# Shaping a nanobody against a DUF1476 protein

The target is a DUF1476 domain-containing protein from Alphaproteobacteria: MSTFDNRERAEENRFAHDQELAFKARVKRARLLAAWAGPQIGRADIAAYGDELIDADMKQPGDEDIIAQLLADFAAANVETSRHVIEVQLQRLGEEAKAAVLAQG

The starting binder is a 115-residue nanobody: QVQLQESGGGLVQPGGSLRLSCAASGSISSLSFMGWYRQPPGKQREWVATIRRNGTIDYADSVKGRFAISRDNAKNTVYLQMNDLKPEDTAVYYCNALKGDDISWGQGTQVTVSS

Folding the sequences together gives this model.
Amino acid sequence: MSTFDNRERAEENRFAHDQELAFKARVKRARLLAAWAGPQIGRADIAAYGDELIDADMKQPGDEDIIAQLLADFAAANVETSRHVIEVQLQRLGEEAKAAVLAQG
Amino acid sequence: QVQLQESGGGLVQPGGSLRLSCAASGSISSLSFMGWYRQPPGKQREWVATIRRNGTIDYADSVKGRFAISRDNAKNTVYLQMNDLKPEDTAVYYCNALKGDDISWGQGTQVTVSS
């Protein structure tokens, strides 16, 4: 009974911590996406572009807002891309970001 | 990392108004953005409004025309003026801020809209 209760509380604490790690990972992913996309579309200030992507990504759950933002930004710069290209980068850089956040502790 | 503290929540009747404040521990003029989120009972946290360093503002569709975000750099405070409040606006309201790669959240302030 008490061991079961302690396990349940430990899982709830890990879940809350995992949510914080998820926020950090999404911020890092957006920074990596800005570094990848910014030079291609002529954005001189990569840090500022990263801020724009983070803001977009935090508005709703899921990836639709950041994908839409990247598609619009490439289109505005007259640089060809596709949703598939962006999704490949989201997955690749998302894994890199998650690893980086976990390594930082 | 910036510390954030919300205040101004409370119980209000439908159609009423509240003004929330979010006081920061340091200068807000250097932050990339600050924003407001809310967590309704039993639901996930949802975005409400953002104000960016350059003054650009965005709102969620559900609050456009009723809520207004503003800031006072001298007081290191961001505000959320909430007008024409509805029962569906009932939530814990959180402010956040981005400084570098660090996202910070306040503790939250309860807003309850009850007839």

The site is mostly helical. It combines the target's acidic Asp51, Glu52 and Asp55, its basic Arg31 and Lys59, and its hydrophobic Phe23, Val27, Ile54 and Met58. The nanobody meets it with all three CDR loops and some framework residues. Numbering is sequential along each chain, not by an antibody scheme.

Every structure and binding effect here is computed, not measured. Each design is built on and compared with the reference, the best design so far.

## 1. Is F33W/D58E/D101S favourable for binding?

It is predicted to be neutral, so the reference stays. In CDR1, Phe33 rests on the target's Ile54 and Asp55; the larger Trp33 also covers Asp51 and Met58 and hydrogen-bonds to Asp51's backbone. In CDR2, Glu58 forms a salt bridge with target Lys59, which Asp58 only grazes. In CDR3, however, Ser101 gives up Asp101's salt bridge to target Arg31. Gains and losses may cancel.

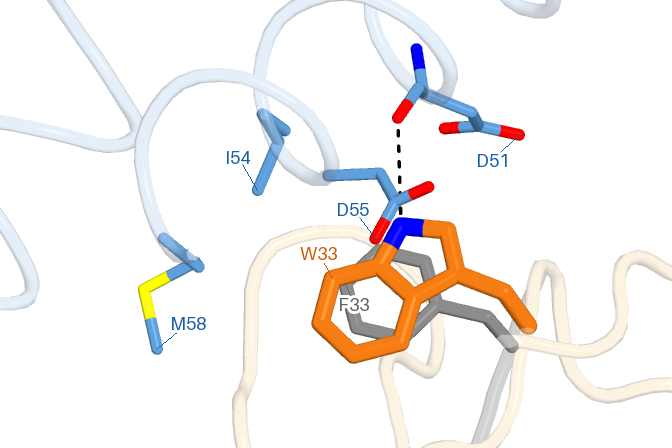
F33W beside target Asp51, Ile54, Asp55 and Met58, with the old side chain gray, the new one orange and target residues blue. Dashes in these pictures mark polar contacts in a single prediction; the text follows the consensus of the predictions, so the two can differ.

## 2. Does D58R/L98K/D101Y bind worse than the reference?

Yes, far worse in the prediction, with no reliable pose. The binder gains a positive charge near target Lys59, swaps CDR3's Leu98 for a charged residue against target Ile54, and loses the acid paired with target Arg31. Any of these could be responsible.

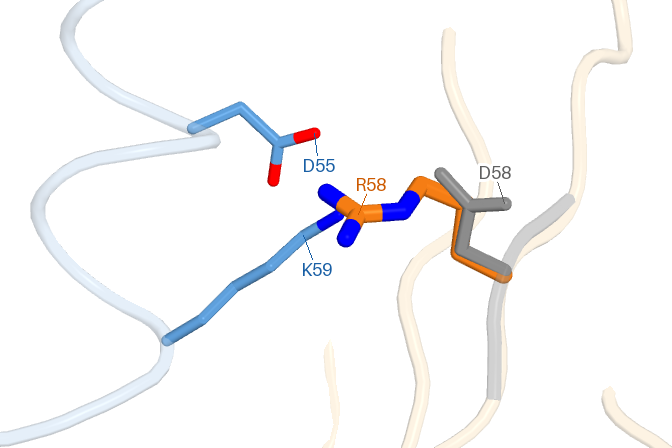
D58R, overlaid on the earlier pose, with target Asp55 and Lys59.

## 3. Would R52V bind better or worse?

Much worse, according to the model, which finds no convincing placement. Arg52 in CDR2 forms a salt bridge with target Asp55. Valine is short and nonpolar, and offers that acid no partner.

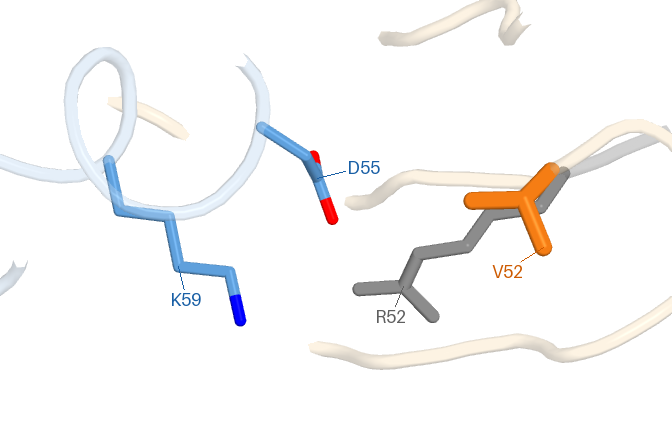
R52V, overlaid on the earlier pose, with target Asp55 and Lys59.

## 4. Does L98A improve binding?

No, predicted binding falls sharply and the pose becomes uncertain. Leu98 lies against the target's Asp51 and Ile54, and alanine's single methyl probably leaves a gap there.

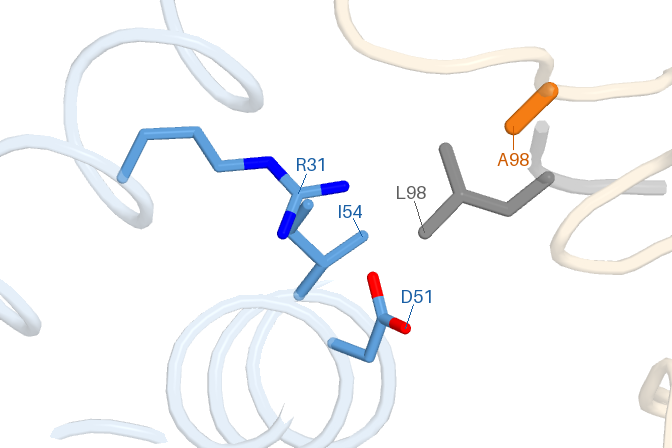
L98A with target Arg31, Asp51 and Ile54.

## 5. Is R52T a favourable change?

No, it is predicted to be very unfavourable, without a dependable pose. Threonine can donate a hydrogen bond, but is probably too short to replace Arg52's link to target Asp55.

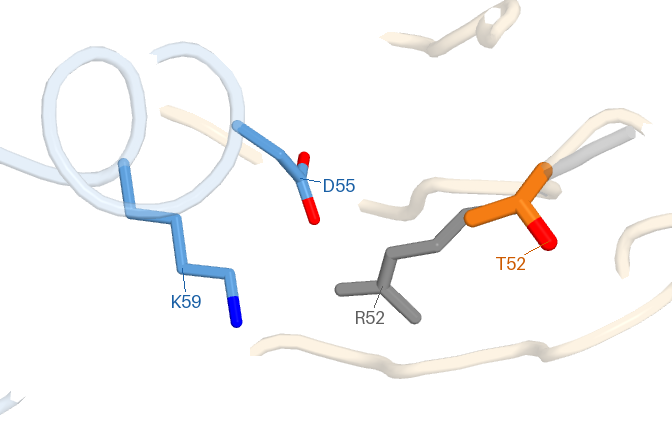
R52T, overlaid on the earlier pose, with target Asp55 and Lys59.

## 6. Is N96V/G100Y/D101F worse than the reference?

Yes, far worse as modelled, with no trustworthy pose. All three sit in CDR3. Asn96 only brushes target Met58, but Gly100's backbone and Asp101's side chain both hold target Arg31. Two aromatic rings may crowd that spot, and they remove the charge pairing.

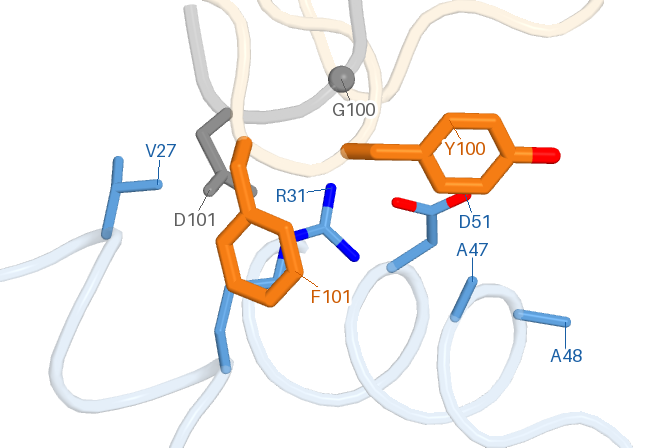
G100Y and D101F with target Val27, Arg31, Ala47, Ala48 and Asp51.

## 7. Would T50L/D58H/I103T bind better or worse?

Far worse, the model predicts, and it settles on no clear pose. Leucine cannot make the hydrogen bond from CDR2's Thr50 to target Asp55. The binder also loses an acid near target Lys59, and CDR3's Ile103, which rests on target Met58, becomes smaller and polar. The effects cannot be separated.

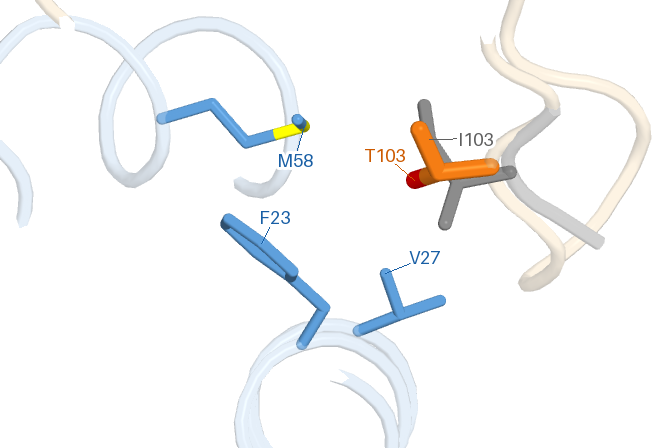
I103T, overlaid on the earlier pose, with target Phe23, Val27 and Met58.

## 8. Does L98G improve binding?

No, it is predicted to bind much worse, and its placement is uncertain. Glycine removes the side chain that covers target Asp51 and Ile54. As with alanine, lost packing is the likely cause.

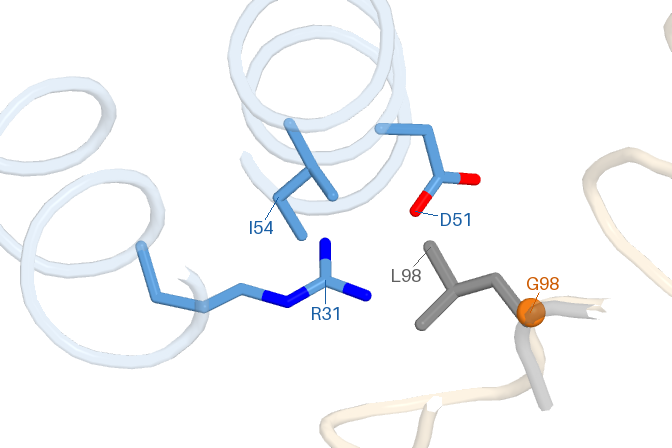
L98G, overlaid on the earlier pose, with target Arg31, Asp51 and Ile54.

## 9. Is F33W/I57L/D58E favourable?

Yes, predicted binding improves, and this becomes the reference. Trp33 again broadens its packing and hydrogen-bonds to the backbone of target Asp51. Glu58, one carbon longer than aspartate, pairs with target Lys59 despite lying near the like-charged Asp55. The binder's Arg52 now also contacts target Glu52 and no longer crowds Lys59.

Position 57 in CDR2 makes no lasting contact with either side chain. No single change can take the credit, though unlike design 1, this one keeps Asp101.

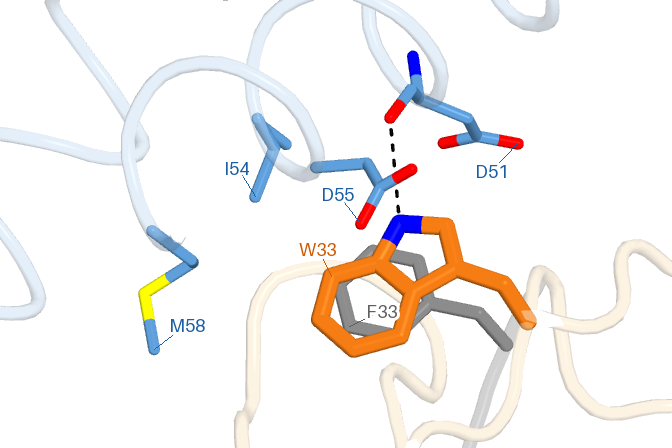
F33W with target Asp51, Ile54, Asp55 and Met58.

## 10. Does S32D/E58L/D101T bind worse than the reference?

Yes, the prediction is far worse and gives no reliable pose. Ser32 in CDR1 hydrogen-bonds to target Asp51, so aspartate there would set acid against acid. The other changes remove the salt bridges to target Lys59 and Arg31.

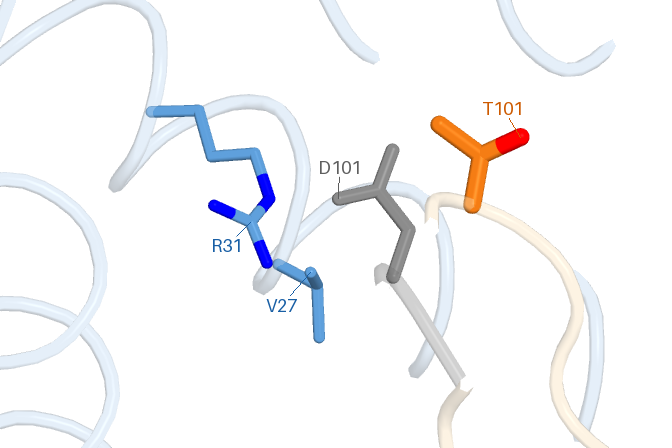
D101T with target Val27 and Arg31.

## 11. Would D101S bind better or worse?

Worse, by the model's estimate. Asp101 rests on target Val27 and pairs with Arg31, while serine makes only glancing contact with either. This single change supports the idea that Ser101 offsets the gains in design 1.

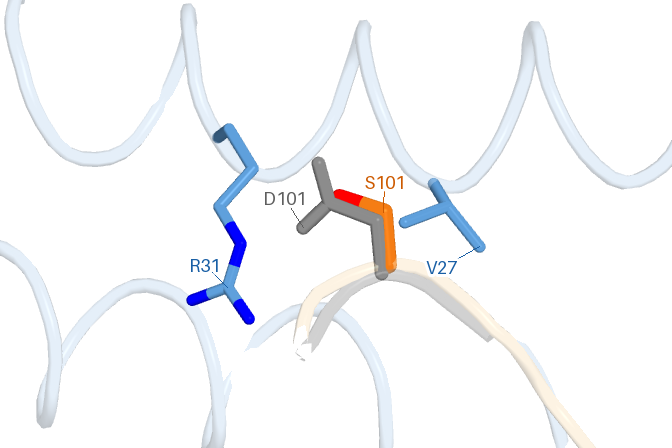
D101S with target Val27 and Arg31.

## 12. Does S32A/R52H/D101G improve binding?

No, computed binding is far worse, with no convincing pose. The binder loses Ser32's hydroxyl at target Asp51, Arg52's salt bridges to target Glu52 and Asp55, and Asp101's bridge to target Arg31. Histidine cannot be judged alone here.

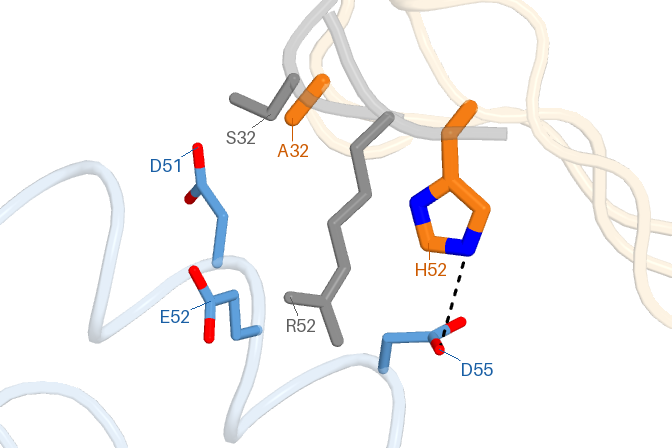
R52H and S32A with target Asp51, Glu52 and Asp55.

## 13. Is E58R/N96H/L98G favourable?

No, it is predicted to be strongly unfavourable, and the pose is unresolved. Arg58 reverses the charge facing target Lys59, and His96 alters a marginal contact with target Met58. L98G, already damaging alone, might account for the result.

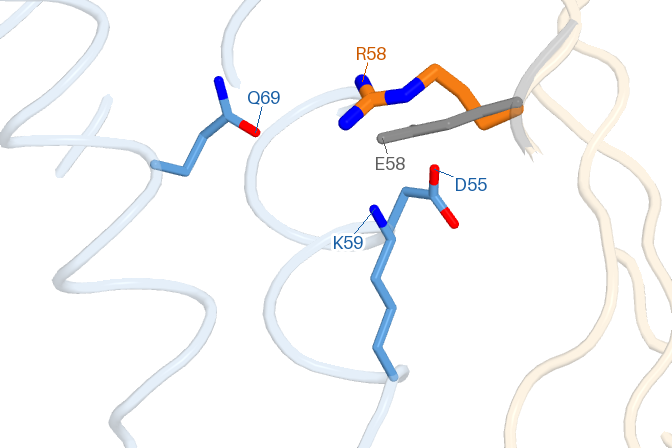
E58R, overlaid on the earlier pose, with target Asp55, Lys59 and Gln69.

## 14. Is S32R/L98R/I103F worse than the reference?

Yes, far worse in the prediction, despite attractive new contacts. Both arginines form salt bridges with target Asp51 and Asp55, and Phe103 spreads across target Phe23, Val27, Ile54 and Met58.

But the pose shifts. Trp33 loses its hold on target Asp51 and Ile54, though it gains a hydrogen bond to Asp55. Like charges also meet: binder Arg98, Arg52 and Asp101 approach target Arg31, Lys59 and Asp51, respectively. These costs seem to outweigh the gains.

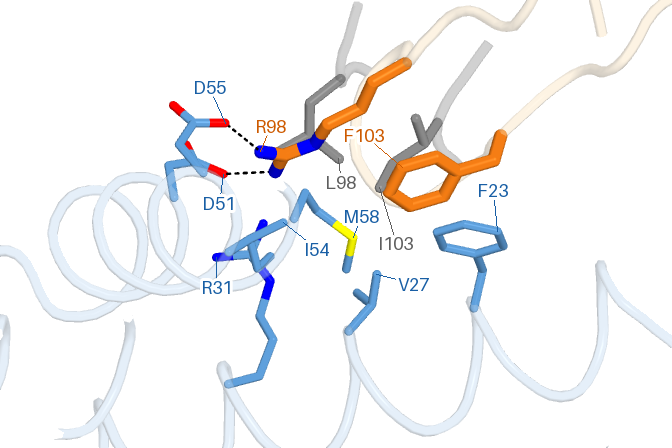
L98R and I103F with target Phe23, Val27, Arg31, Asp51, Ile54, Asp55 and Met58.

## 15. Would R52Y bind better or worse?

Better, the model predicts, and it becomes the reference. Arg52's salt bridges to target Glu52 and Asp55 disappear, but tyrosine lays its ring against both residues and hydrogen-bonds to Asp55. Given the valine and threonine results, this position appears to need reach and a hydrogen-bond donor more than a charge.

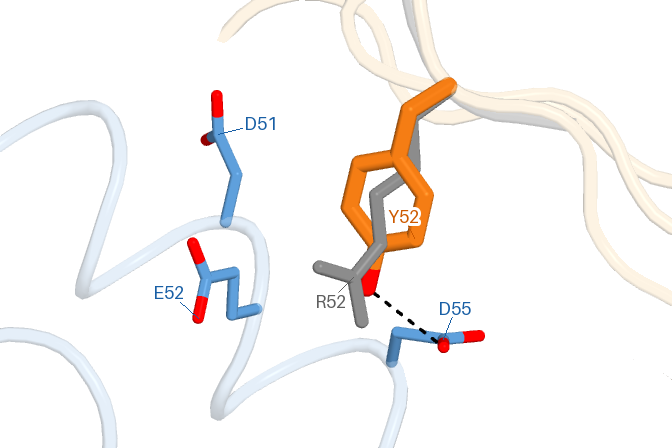
R52Y with target Asp51, Glu52 and Asp55.

## 16. Does G100P improve binding?

No, predicted binding drops steeply, with no dependable pose. Gly100 hydrogen-bonds to target Arg31 through its backbone. Proline restricts the backbone and may prevent the loop shape that this bond needs.

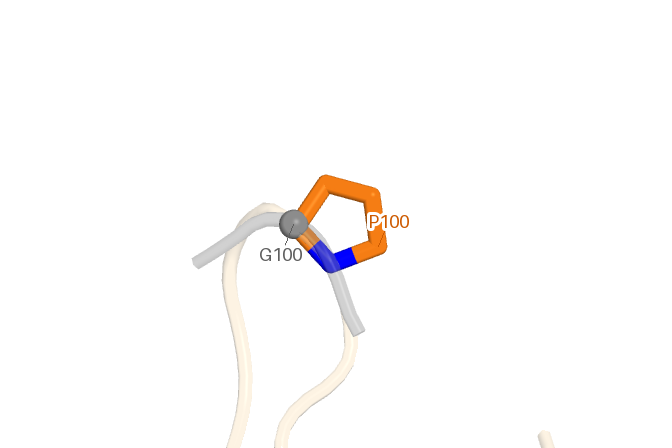
G100P, overlaid on the earlier pose, with no target residue near enough to draw.

## 17. Is T50F a favourable change?

No, it is modelled as very unfavourable, and the placement is uncertain. Thr50 touches target Asp55 and hydrogen-bonds to it. Phenylalanine lacks the hydroxyl and may also be too bulky.

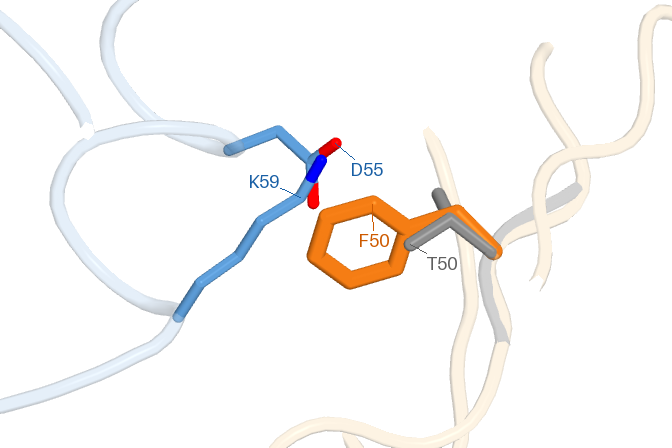
T50F, overlaid on the earlier pose, with target Asp55 and Lys59.

## 18. Does W33F/Y52R/E58D bind worse than the reference?

Yes, far worse as computed. This restores the starting sequence apart from Leu57. Arg52 and Asp58 form salt bridges with target Asp55 and Lys59, but Phe33 loses contact with target Asp51, and position 52 no longer covers target Glu52. Packing by the binder's Thr50, Leu98 and Asp101 also thins, suggesting that the three replaced residues together support a closer fit.

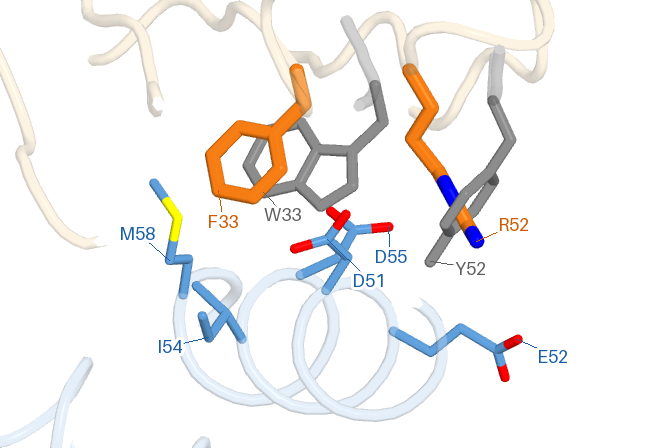
W33F and Y52R with target Asp51, Glu52, Ile54, Asp55 and Met58.

## 19. Would T50V bind better or worse?

Much worse, the prediction says. Valine resembles threonine in shape but has a methyl in place of the hydroxyl. Contact with target Asp55 vanishes and the pose shifts, separating Trp33 from target Ile54 and framework Trp105 from target Met58. The hydroxyl, also missing in the leucine and phenylalanine variants, probably anchors the binder.

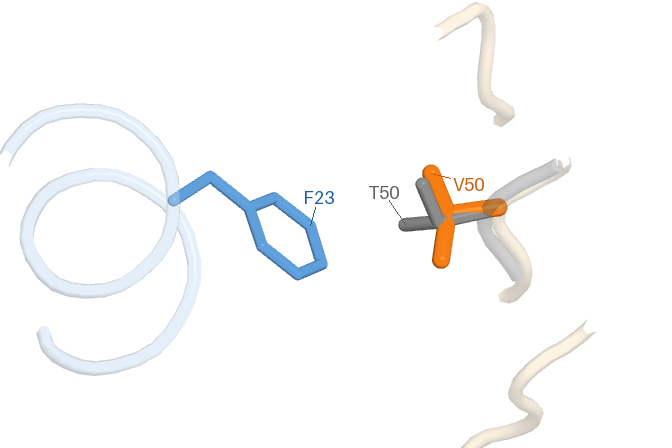
T50V with target Phe23, the old binder overlaid on the new pose.

## What this target wants

The best design is number 15, carrying F33W/R52Y/I57L/D58E. Its modelled interface is confident, and it is predicted to bind far better than the start.

Its sequence is: QVQLQESGGGLVQPGGSLRLSCAASGSISSLSWMGWYRQPPGKQREWVATIYRNGTLEYADSVKGRFAISRDNAKNTVYLQMNDLKPEDTAVYYCNALKGDDISWGQGTQVTVSS

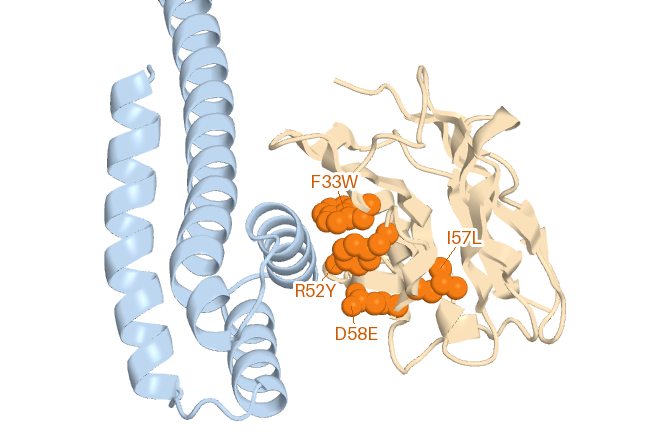
The final complex, with the target pale blue, the binder pale orange and side chains that differ from the start as orange spheres.

At the target's acidic patch, the predictions favour uncharged hydrogen-bond donors: the binder's Ser32 and Trp33 at Asp51, and its Thr50 and Tyr52 at Asp55. Position 50 appears to need a small side chain with a hydroxyl, and position 52 a long one.

They also favour keeping the hydrophobic surface covered. Binder Trp33 and Leu98 rest on target Ile54, while Trp33, Ile103 and framework Tyr37 and Trp105 surround target Met58. On the flanks, binder acids suit the target's bases, with Glu58 at Lys59 and Asp101 at Arg31, helped by the backbone of Gly100.

The predictions argue against shrinking position 52 or 98, stiffening Gly100, and removing Thr50's hydroxyl or Asp101's charge. They also caution against loading the interface with arginines, since the extra salt bridges here come with a displaced pose and new repulsions.